# Fitting a nanobody to a greasy, charged patch of helices

How can a binder cover hydrophobic side chains without burying the neighboring charges unpaired? That was the problem posed by a largely helical site on the anti-sigma-factor antagonist from Thermincola potens, where tryptophan, leucine and isoleucine lay close to acidic and hydroxyl-bearing residues. Every structure and binding effect described here came from computation, not experiment.

Target sequence: MCMLQINRAETGETVQISLSGDLDISSVNIFRRCTDDLCSDAREIHFDLSGLEFIDSTGVGALAEMVDLLEGKGYKVKFTNITDDIYEILEIIGLPQWLGEEKFYRQNE

Starting nanobody: QVKLQESGGGLVQPGESLTLSCAVSVRDGRVFGMGWYRQAPGKQREMVASISKNGRINYLDSVKGRFTVSRDNTKNTVKLQMNSLKPEDTAIYYCNALIIEGYDLQKYWGQGTQVTVSS

Predicted structure:
């Protein structure tokens, strides 16, 4: 029921992308467009997940594809403010282990 | 339909080497990552080595420097070179793959291959 909302802010070489609501099949296409038209100065993409309330295997797949795409273009990618509930889902699938734990920052880290 | 087939296990002496291989068959998906887990008698399954599509490699601390994981993306094959084997490496080794089908990311497992290092 919580529609995904995405807020993007560009500061120097960093693009901050904040996700709120649910990341699943109903919202994955919205998520995929969140890095359209990045400024040529951008070097790092930081996904703030503090507002993410739900994620399923489709949403985790979308995160994985986004990292693959962005790193293929030379960007550094981080996920920040990950709640315990969301992190547990990511860990069950193994995403931090497969993509690199240094990309995943839990709340209070 | 996804199938994972391991090969290369066996019985060896301490200090010897083995190479495990896993072929991943997928029709309408993309292999995001592949790797190896192992399970010794009476223990929980643990990750040994993983390699992602973008080339990131992770190892279990106790095998770093002895094991090497590699991947052939064109054939969807992952290999584990195991050098300097020790009795504590004795386990069933499972191939594991993360596969994206449409938008969905799923974990798949092989049937396992036995590695025994005599004590």
């Amino acid at each position: 029921m919580c529609m995904l909302q995405i807020n993007r802010a560009e500061t120097g070489e960093t693009v901050q992308i904040s996700l709120s609501g649910d990341l699943d099949i109903s919202s994955v296409n919205i998520f995929r467009r969140c890095t359209d038209d990045l400024c040529s100065d951008a070097r790092e993409i930081h996904f703030d997940l503090s507002g993410l309330e739900f994620i399923d295997s489709t949403g985790v797949g979308a995160l994985a594809e986004m990292v693959d795409l962005l790193e293929g273009k030379g960007y550094k990618v981080k996920f920040t403010n990950i709640t315990d509930d969301i992190y547990e889902i990511l860990e069950i699938i193994g995403l931090p282990q497969w993509l690199g734990e240094e990309k995943f920052y839990r709340q209070n880290e | 339909q996804v199938k994972l087939q391991e090969s290369g296990g066996g019985l060896v002496q301490p200090g010897e080497s083995l190479t495990l291989s896993c072929a991943v068959s997928v029709r309408d998906g993309r292999v995001f990552g592949m790797g190896w887990y192992r399970q010794a008698p009476g223990k929980q399954r643990e990750m040994v080595a993983s390699i992602s599509k973008n080339g990131r490699i992770n190892y279990l601390d106790s095998v770093k420097g002895r094991f090497t994981v590699s991947r052939d993306n064109t054939k969807n094959t992952v290999k584990l070179q195991m050098n300097s084997l020790k009795p504590e490496d004795t386990a069933i080794y499972y191939c594991n793959a993360l596969i994206i089908e449409g938008y969905d990311l799923q974990k798949y497992w092989g049937q396992g291959t036995q590695v025994t290092v005599s004590s």

Numbering runs sequentially along each chain, without an antibody scheme. In each step, a script altered the nanobody, and the variant was compared with the current lead, initially the starting design.

## Step 1: Leu98Ile

Leu98Ile, in CDR3, was predicted to impair binding. The nanobody's leucine had rested against the target's Trp98, whereas the isoleucine variant could not be placed reliably. The two side chains are equally large and similarly greasy, so shape probably mattered: isoleucine branches closer to the backbone. Leucine stayed.

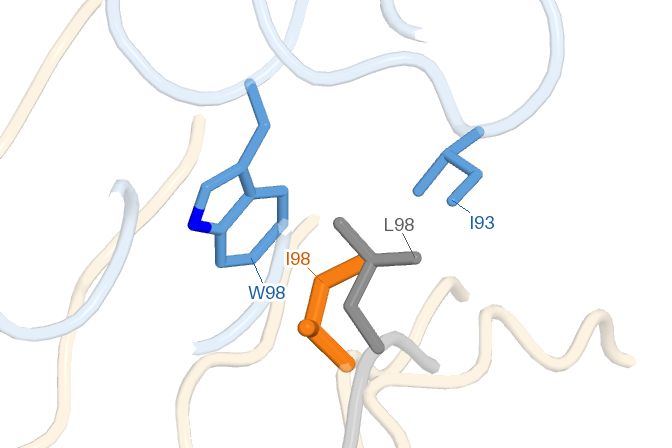
Leu98Ile near target Ile93 and Trp98, with the old side chain in gray, the new one in orange and target residues in blue. These views use one predicted model apiece and draw its polar contacts as dashes; the text goes by what most predictions agree on, which may be fewer bonds.

## Step 2: Leu105Arg

Leu105Arg was predicted to impair binding severely. This CDR3 leucine had nestled against target Val60, Gly61 and Ile93 while making a backbone-to-backbone hydrogen bond with Ser57. No trustworthy pose emerged with arginine, whose long, charged side chain presumably suited that nonpolar surface poorly. The change was dropped.

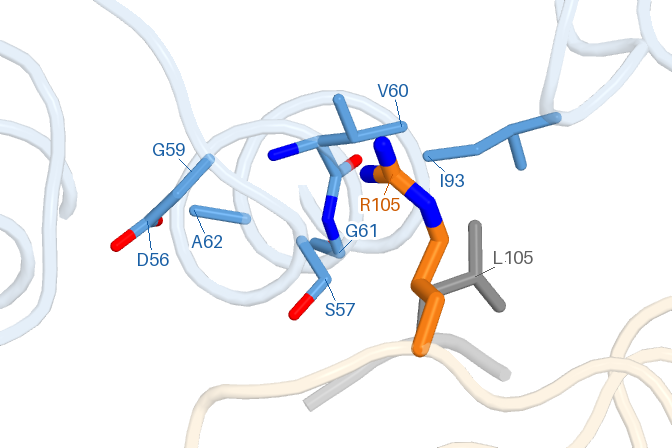
Leu105Arg, overlaid on the earlier design's pose, near target Ser57, Val60, Gly61 and Ile93.

## Step 3: Phe32Trp

With Phe32Trp in CDR1, predicted binding improved. Phenylalanine had lain against target Ala64, Asp68 and Leu99. Tryptophan kept those contacts, reached the target's Trp98 and hydrogen-bonded to Asp68, while the nanobody's framework residue Met47 also met Trp98. An indole offers both a broad ring and an NH donor, a plausible match for a greasy patch edged by an acid. This became the current lead.

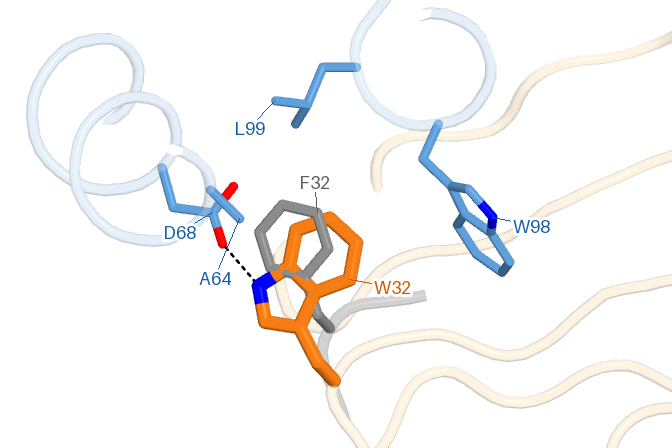
Phe32Trp among target Ala64, Asp68, Trp98 and Leu99.

## Step 4: Arg30Asn/Asn54His

Arg30Asn/Asn54His was predicted to impair binding. In CDR1, Arg30 had formed a salt bridge with target Glu65, which asparagine only grazed. In CDR2, His54 kept asparagine's contact with target Asp68 and added a hydrogen bond. The lost charge pair may have outweighed that gain, though the changes were not tested separately. Neither was kept.

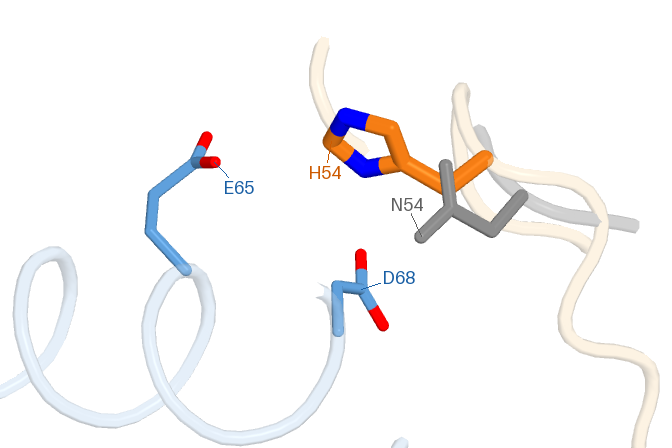
Asn54His beside target Glu65 and Asp68.

## Step 5: Asp104Ile

Predicted binding weakened with Asp104Ile. The CDR3 aspartate had hydrogen-bonded to target Ser57 and Thr58, and isoleucine merely brushed them. A hydrocarbon side chain was probably a poor neighbor for these hydroxyl-bearing residues, so the lead was unchanged.

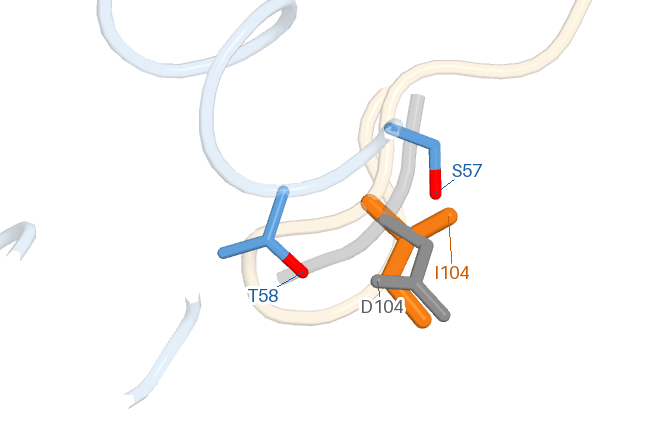
Asp104Ile beside target Ser57 and Thr58.

## Step 6: Leu105Gly

Leu105Gly was predicted to impair binding greatly, and was discarded. No dependable pose was found. Glycine could in principle still bond to the backbone of target Ser57, but had no side chain to cover Val60, Gly61 and Ile93. Together with the arginine result, this suggested a need for nonpolar bulk here.

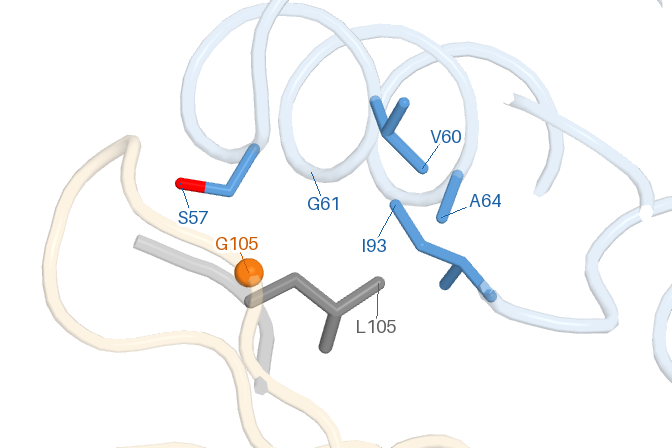
Leu105Gly near target Ser57, Val60, Gly61 and Ile93.

## Step 7: Gly29Ala

Gly29Ala left predicted binding essentially unchanged. Neither residue at this CDR1 position made a lasting contact with the target, so the added methyl group apparently had little to gain or disturb. The lead kept glycine.

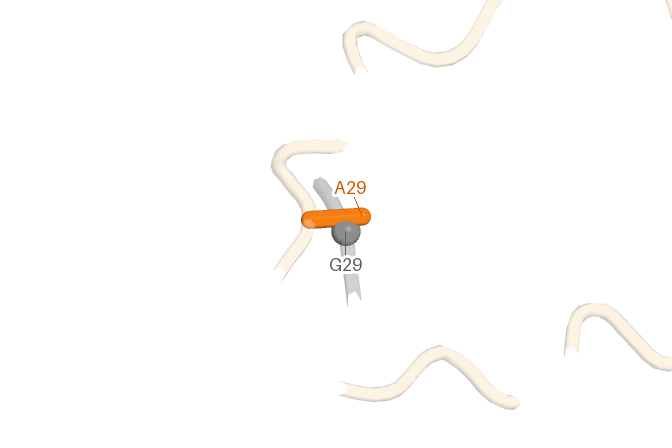
Gly29Ala, with no target residue close enough to be drawn.

## Step 8: Leu98Pro

Leu98Pro was predicted to impair binding sharply. Where leucine had leaned on the target's Trp98, proline left the complex without a credible pose. It has less reach, restricts the backbone and lacks an amide hydrogen, any of which might have unsettled the base of CDR3. It was not adopted.

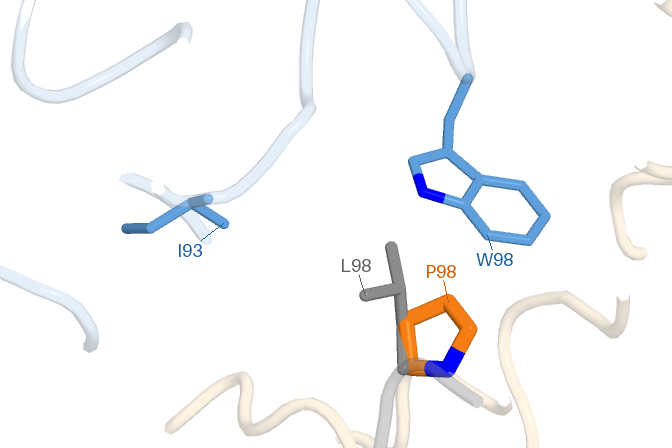
Leu98Pro near target Ile93 and Trp98.

## Step 9: Gly33Glu/Ser50Gly

A large loss of binding was predicted for Gly33Glu/Ser50Gly. Gly33 in CDR1 had skimmed the target's Trp98, and Ser50 in CDR2 had sat against it. The variant's placement was uncertain. Glutamate may have crowded the ring with a charge, or glycine may have removed support, but the pair could not distinguish these explanations. Both were dropped.

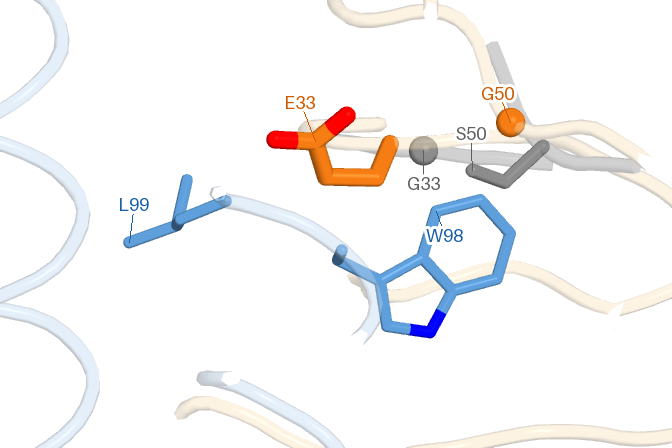
Gly33Glu/Ser50Gly near target Trp98 and Leu99.

## Step 10: Lys53Ser/Tyr103Gly

Lys53Ser/Tyr103Gly was predicted to improve binding and became the current lead. In CDR2, Lys53 had only lightly touched target Glu65 and Asp68, whereas serine hydrogen-bonded to Asp68. In CDR3, glycine gave up tyrosine's contact with target Ile25 and scarcely reached Ser57 and Thr58, but the nanobody's Asp104 now settled against Ser57. The new bond, a more freely fitting loop, or both could have helped.

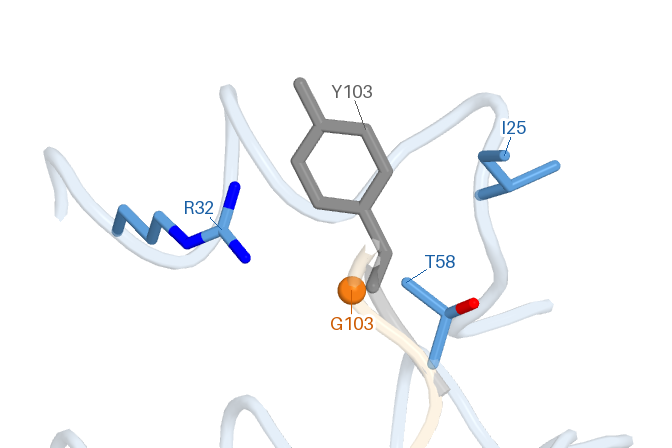
Tyr103Gly near target Ile25, Arg32 and Thr58.

## Step 11: Gly35Trp/Ser50Ile

Gly35Trp/Ser50Ile was predicted to impair binding substantially. Gly35 in CDR1 had just reached the target's Trp98, and Ser50 had bordered it directly. With both enlarged, no convincing pose remained. The likeliest reading was that the extra bulk filled space the target's ring needed, though neither change could be singled out. The small residues stayed.

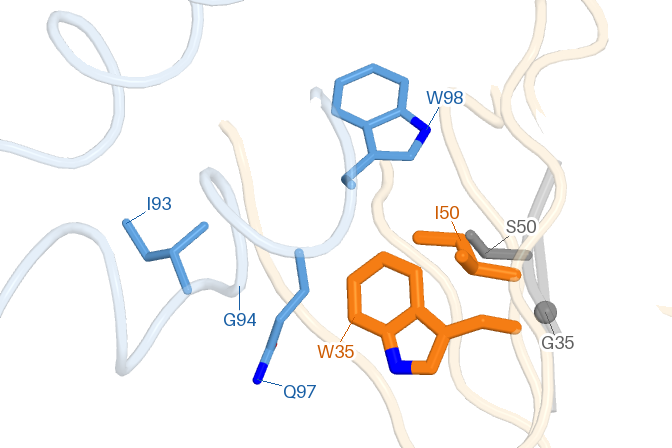
Gly35Trp/Ser50Ile near target Ile93, Gly94, Gln97 and Trp98.

## Step 12: Asn54Ala/Asp104Glu/Gln106Asn

Asn54Ala/Asp104Glu/Gln106Asn was predicted to improve binding. Ala54 stayed against target Asp68 but lost the hydrogen bond that asparagine had been making in this lead. Glu104 retained contact with target Ser57 without aspartate's hydrogen bonds to Ser57 and Thr58. In CDR3, Asn106 lost glutamine's faint touch on Ser57. These contacts did not explain the gain. All three changes were carried forward.

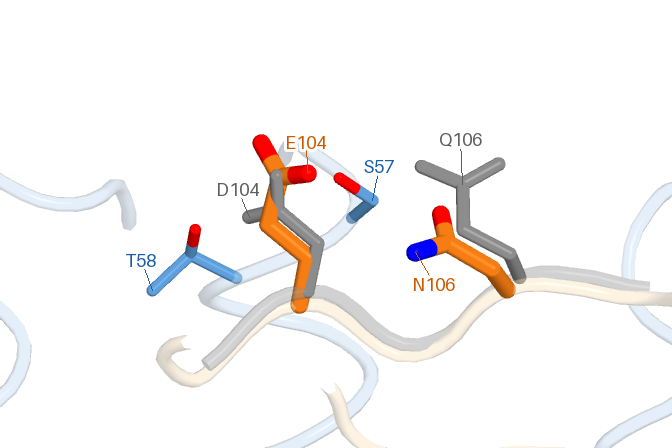
Asp104Glu/Gln106Asn beside target Ser57 and Thr58.

## Step 13: Met34Leu

Met34Leu made no appreciable difference to predicted binding. Both hydrophobic side chains lay at the fringe of the target's Trp98, consistent with this CDR1 position contributing little directly. Methionine was retained.

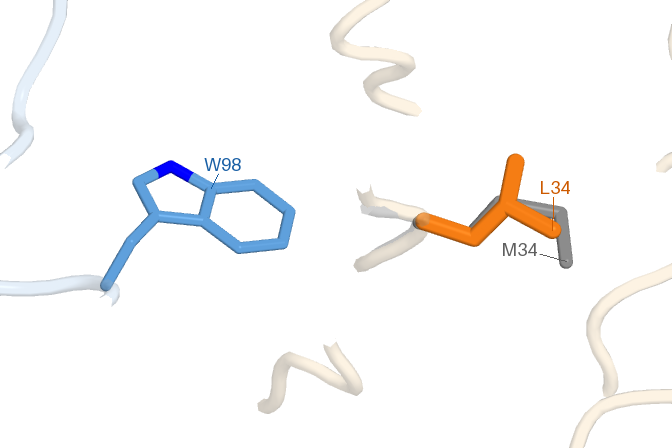
Met34Leu near target Trp98.

## Step 14: Leu98Gln

Leu98Gln was predicted to impair binding heavily. Glutamine still lay against the target's Trp98, and the nanobody's Trp32 gained contact with target Leu95, but its Leu105 lost contact with target Gly61. Burying a polar amide beside the ring was probably costly. Given the isoleucine and proline results, this position seemed to need both leucine's shape and its greasiness, and leucine remained.

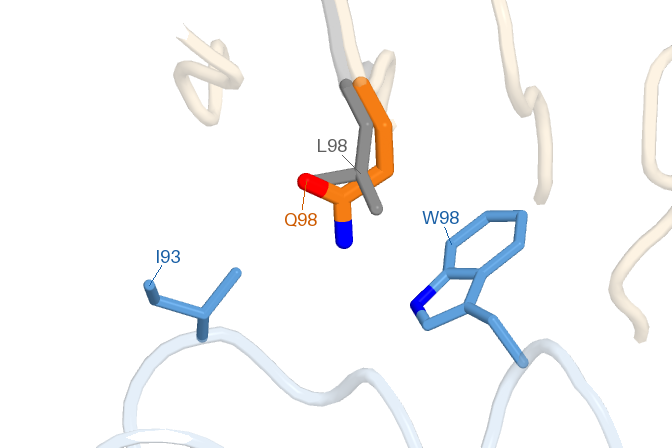
Leu98Gln near target Ile93 and Trp98.

## Step 15: Trp32Phe/Gly103Tyr

For Trp32Phe/Gly103Tyr, the prediction was much weaker binding. Phenylalanine kept its contacts with target Ala64, Asp68 and Leu99, but lost the Trp98 contact and the hydrogen bond to Asp68. Tyrosine spread over target Ile25, Arg32 and Thr58, which glycine had touched little or not at all. The result agreed with tryptophan's benefit in step 3, although tyrosine's share was unknown. Neither reversal was kept.

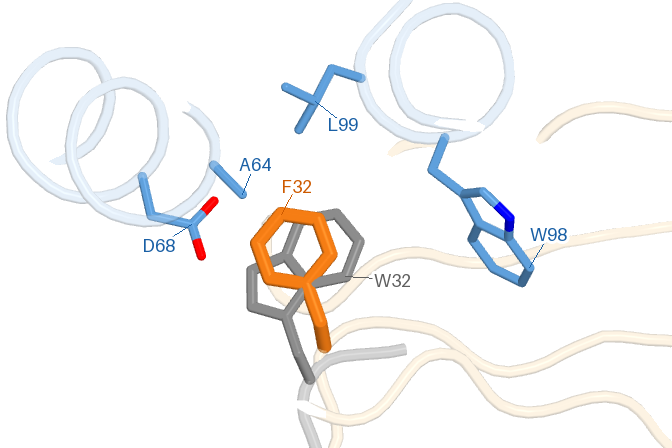
Trp32Phe among target Ala64, Asp68, Trp98 and Leu99.

## Step 16: Ser52Thr

Ser52Thr, in CDR2, was predicted to improve binding. Serine had made no persistent target contact, while threonine just reached the target's Trp98. Meanwhile, the nanobody's Ser53 lost its hydrogen bond to target Asp68. The extra methyl may have filled a small gap or steadied the loop, but the contacts offered little explanation. This variant took over as the current lead.

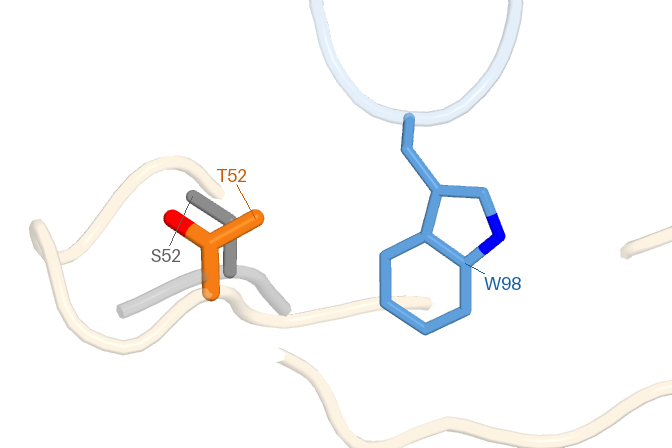
Ser52Thr near target Trp98.

## Step 17: Ser50Gln/Thr52Asn

Ser50Gln/Thr52Asn was predicted to impair binding. Gln50 kept serine's contact with the target's Trp98, Asn52 met the ring more fully than threonine had, and Ser53 regained its bond to target Asp68. However, the nanobody's Met47 lost contact with Trp98, and its Asn58 lost a hydrogen bond to that residue's backbone. The larger amides may have nudged the ring out of position. Both were set aside.

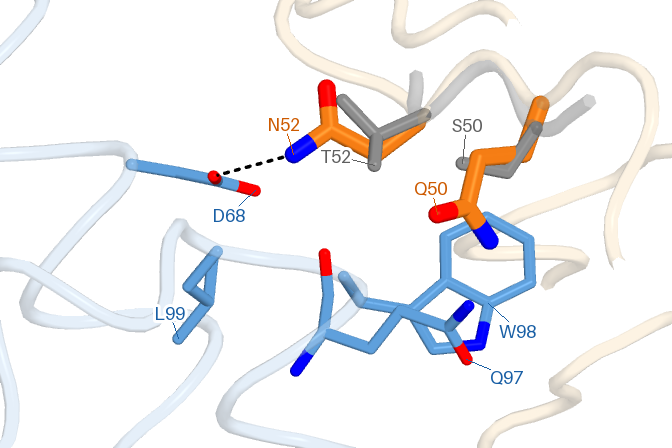
Ser50Gln/Thr52Asn near target Asp68, Gln97, Trp98 and Leu99.

## Step 18: Glu104Asp/Lys107Gln

Predicted binding held about level with Glu104Asp/Lys107Gln. Aspartate restored the hydrogen bonds to target Ser57 and Thr58. Further along CDR3, Lys107 had lain against target Ile93 and hydrogen-bonded to its backbone, whereas glutamine only skirted Ile92 and Ile93. A gain and a loss may have cancelled, or both may have mattered little. The lead stood.

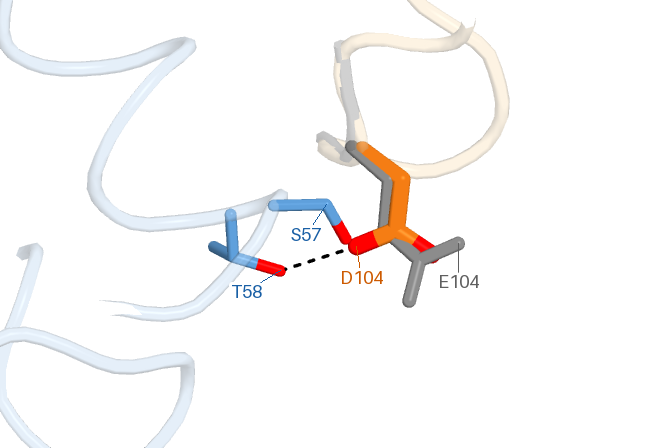
Glu104Asp beside target Ser57 and Thr58.

## Step 19: Arg56Phe/Asn106Gly

Arg56Phe/Asn106Gly was predicted to impair binding. In CDR2, Arg56 had touched target Leu99, hydrogen-bonded to its backbone and formed a salt bridge with Glu102, despite the like charge of nearby Lys103. Phenylalanine traded the polar interactions for contact across target Trp98, Leu99 and Gly100. Gly106 lost asparagine's marginal contact with target Ser57.

Elsewhere, the nanobody's Trp32, Ser53 and Leu105 gained interactions with target Leu95, Asp68 and Val60, respectively, while its Glu104 left target Ser57. Losing arginine's polar bonds was a plausible cause, though glycine could also have loosened CDR3. Neither change was kept.

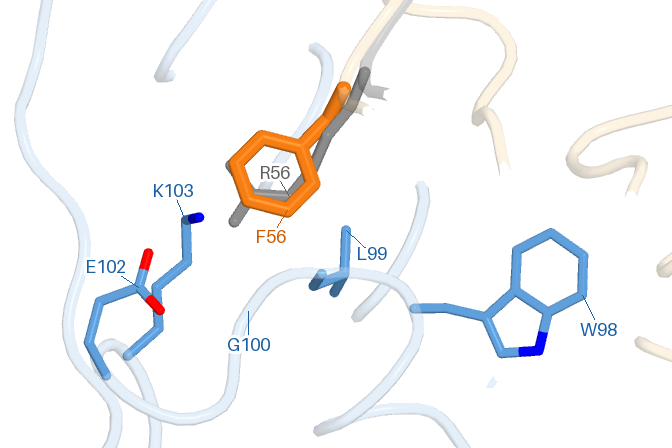
Arg56Phe near target Trp98, Leu99, Gly100, Glu102 and Lys103.

## The final design

The best design was the lead from step 16, carrying Phe32Trp/Ser52Thr/Lys53Ser/Asn54Ala/Tyr103Gly/Asp104Glu/Gln106Asn. It was predicted to bind far better than the starting nanobody, with a confidently modelled interface.

Final sequence: QVKLQESGGGLVQPGESLTLSCAVSVRDGRVWGMGWYRQAPGKQREMVASITSAGRINYLDSVKGRFTVSRDNTKNTVKLQMNSLKPEDTAIYYCNALIIEGGELNKYWGQGTQVTVSS

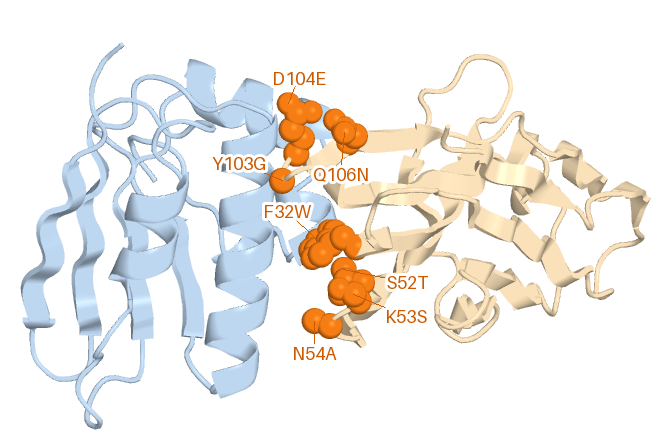
The whole final complex, with the target in pale blue, the nanobody in pale orange and side chains that differ from the start as orange spheres.

## What this target wanted

The predictions favored a close fit around the target's Trp98, supplied by the nanobody's Trp32, Met47, Ser50 and Leu98, with Asn58 bonding to the target backbone. The clearest preferences were for tryptophan at nanobody position 32, which could also hydrogen-bond to target Asp68, and for leucine at 98 and 105, the latter covering target Gly61 and pairing its backbone with Ser57. Threonine was preferred to serine at 52.

Around that core, the favored designs kept Arg30 and Arg56 opposite target Glu65 and Glu102, an acidic residue at 104 beside target Ser57, and Ile100 and Lys107 against target Glu65 and Ile93. They also had small residues at 33, 35, 50, 53, 54 and 103. The evidence for the arginines and small residues came only from combined changes.

The predictions argued against reshaping Leu98 or making it polar, putting charge or glycine at 105, placing a greasy residue at 104, and crowding the target's Trp98. Added hydrogen bonds or hydrophobic contacts alone were an unreliable guide to better predicted binding.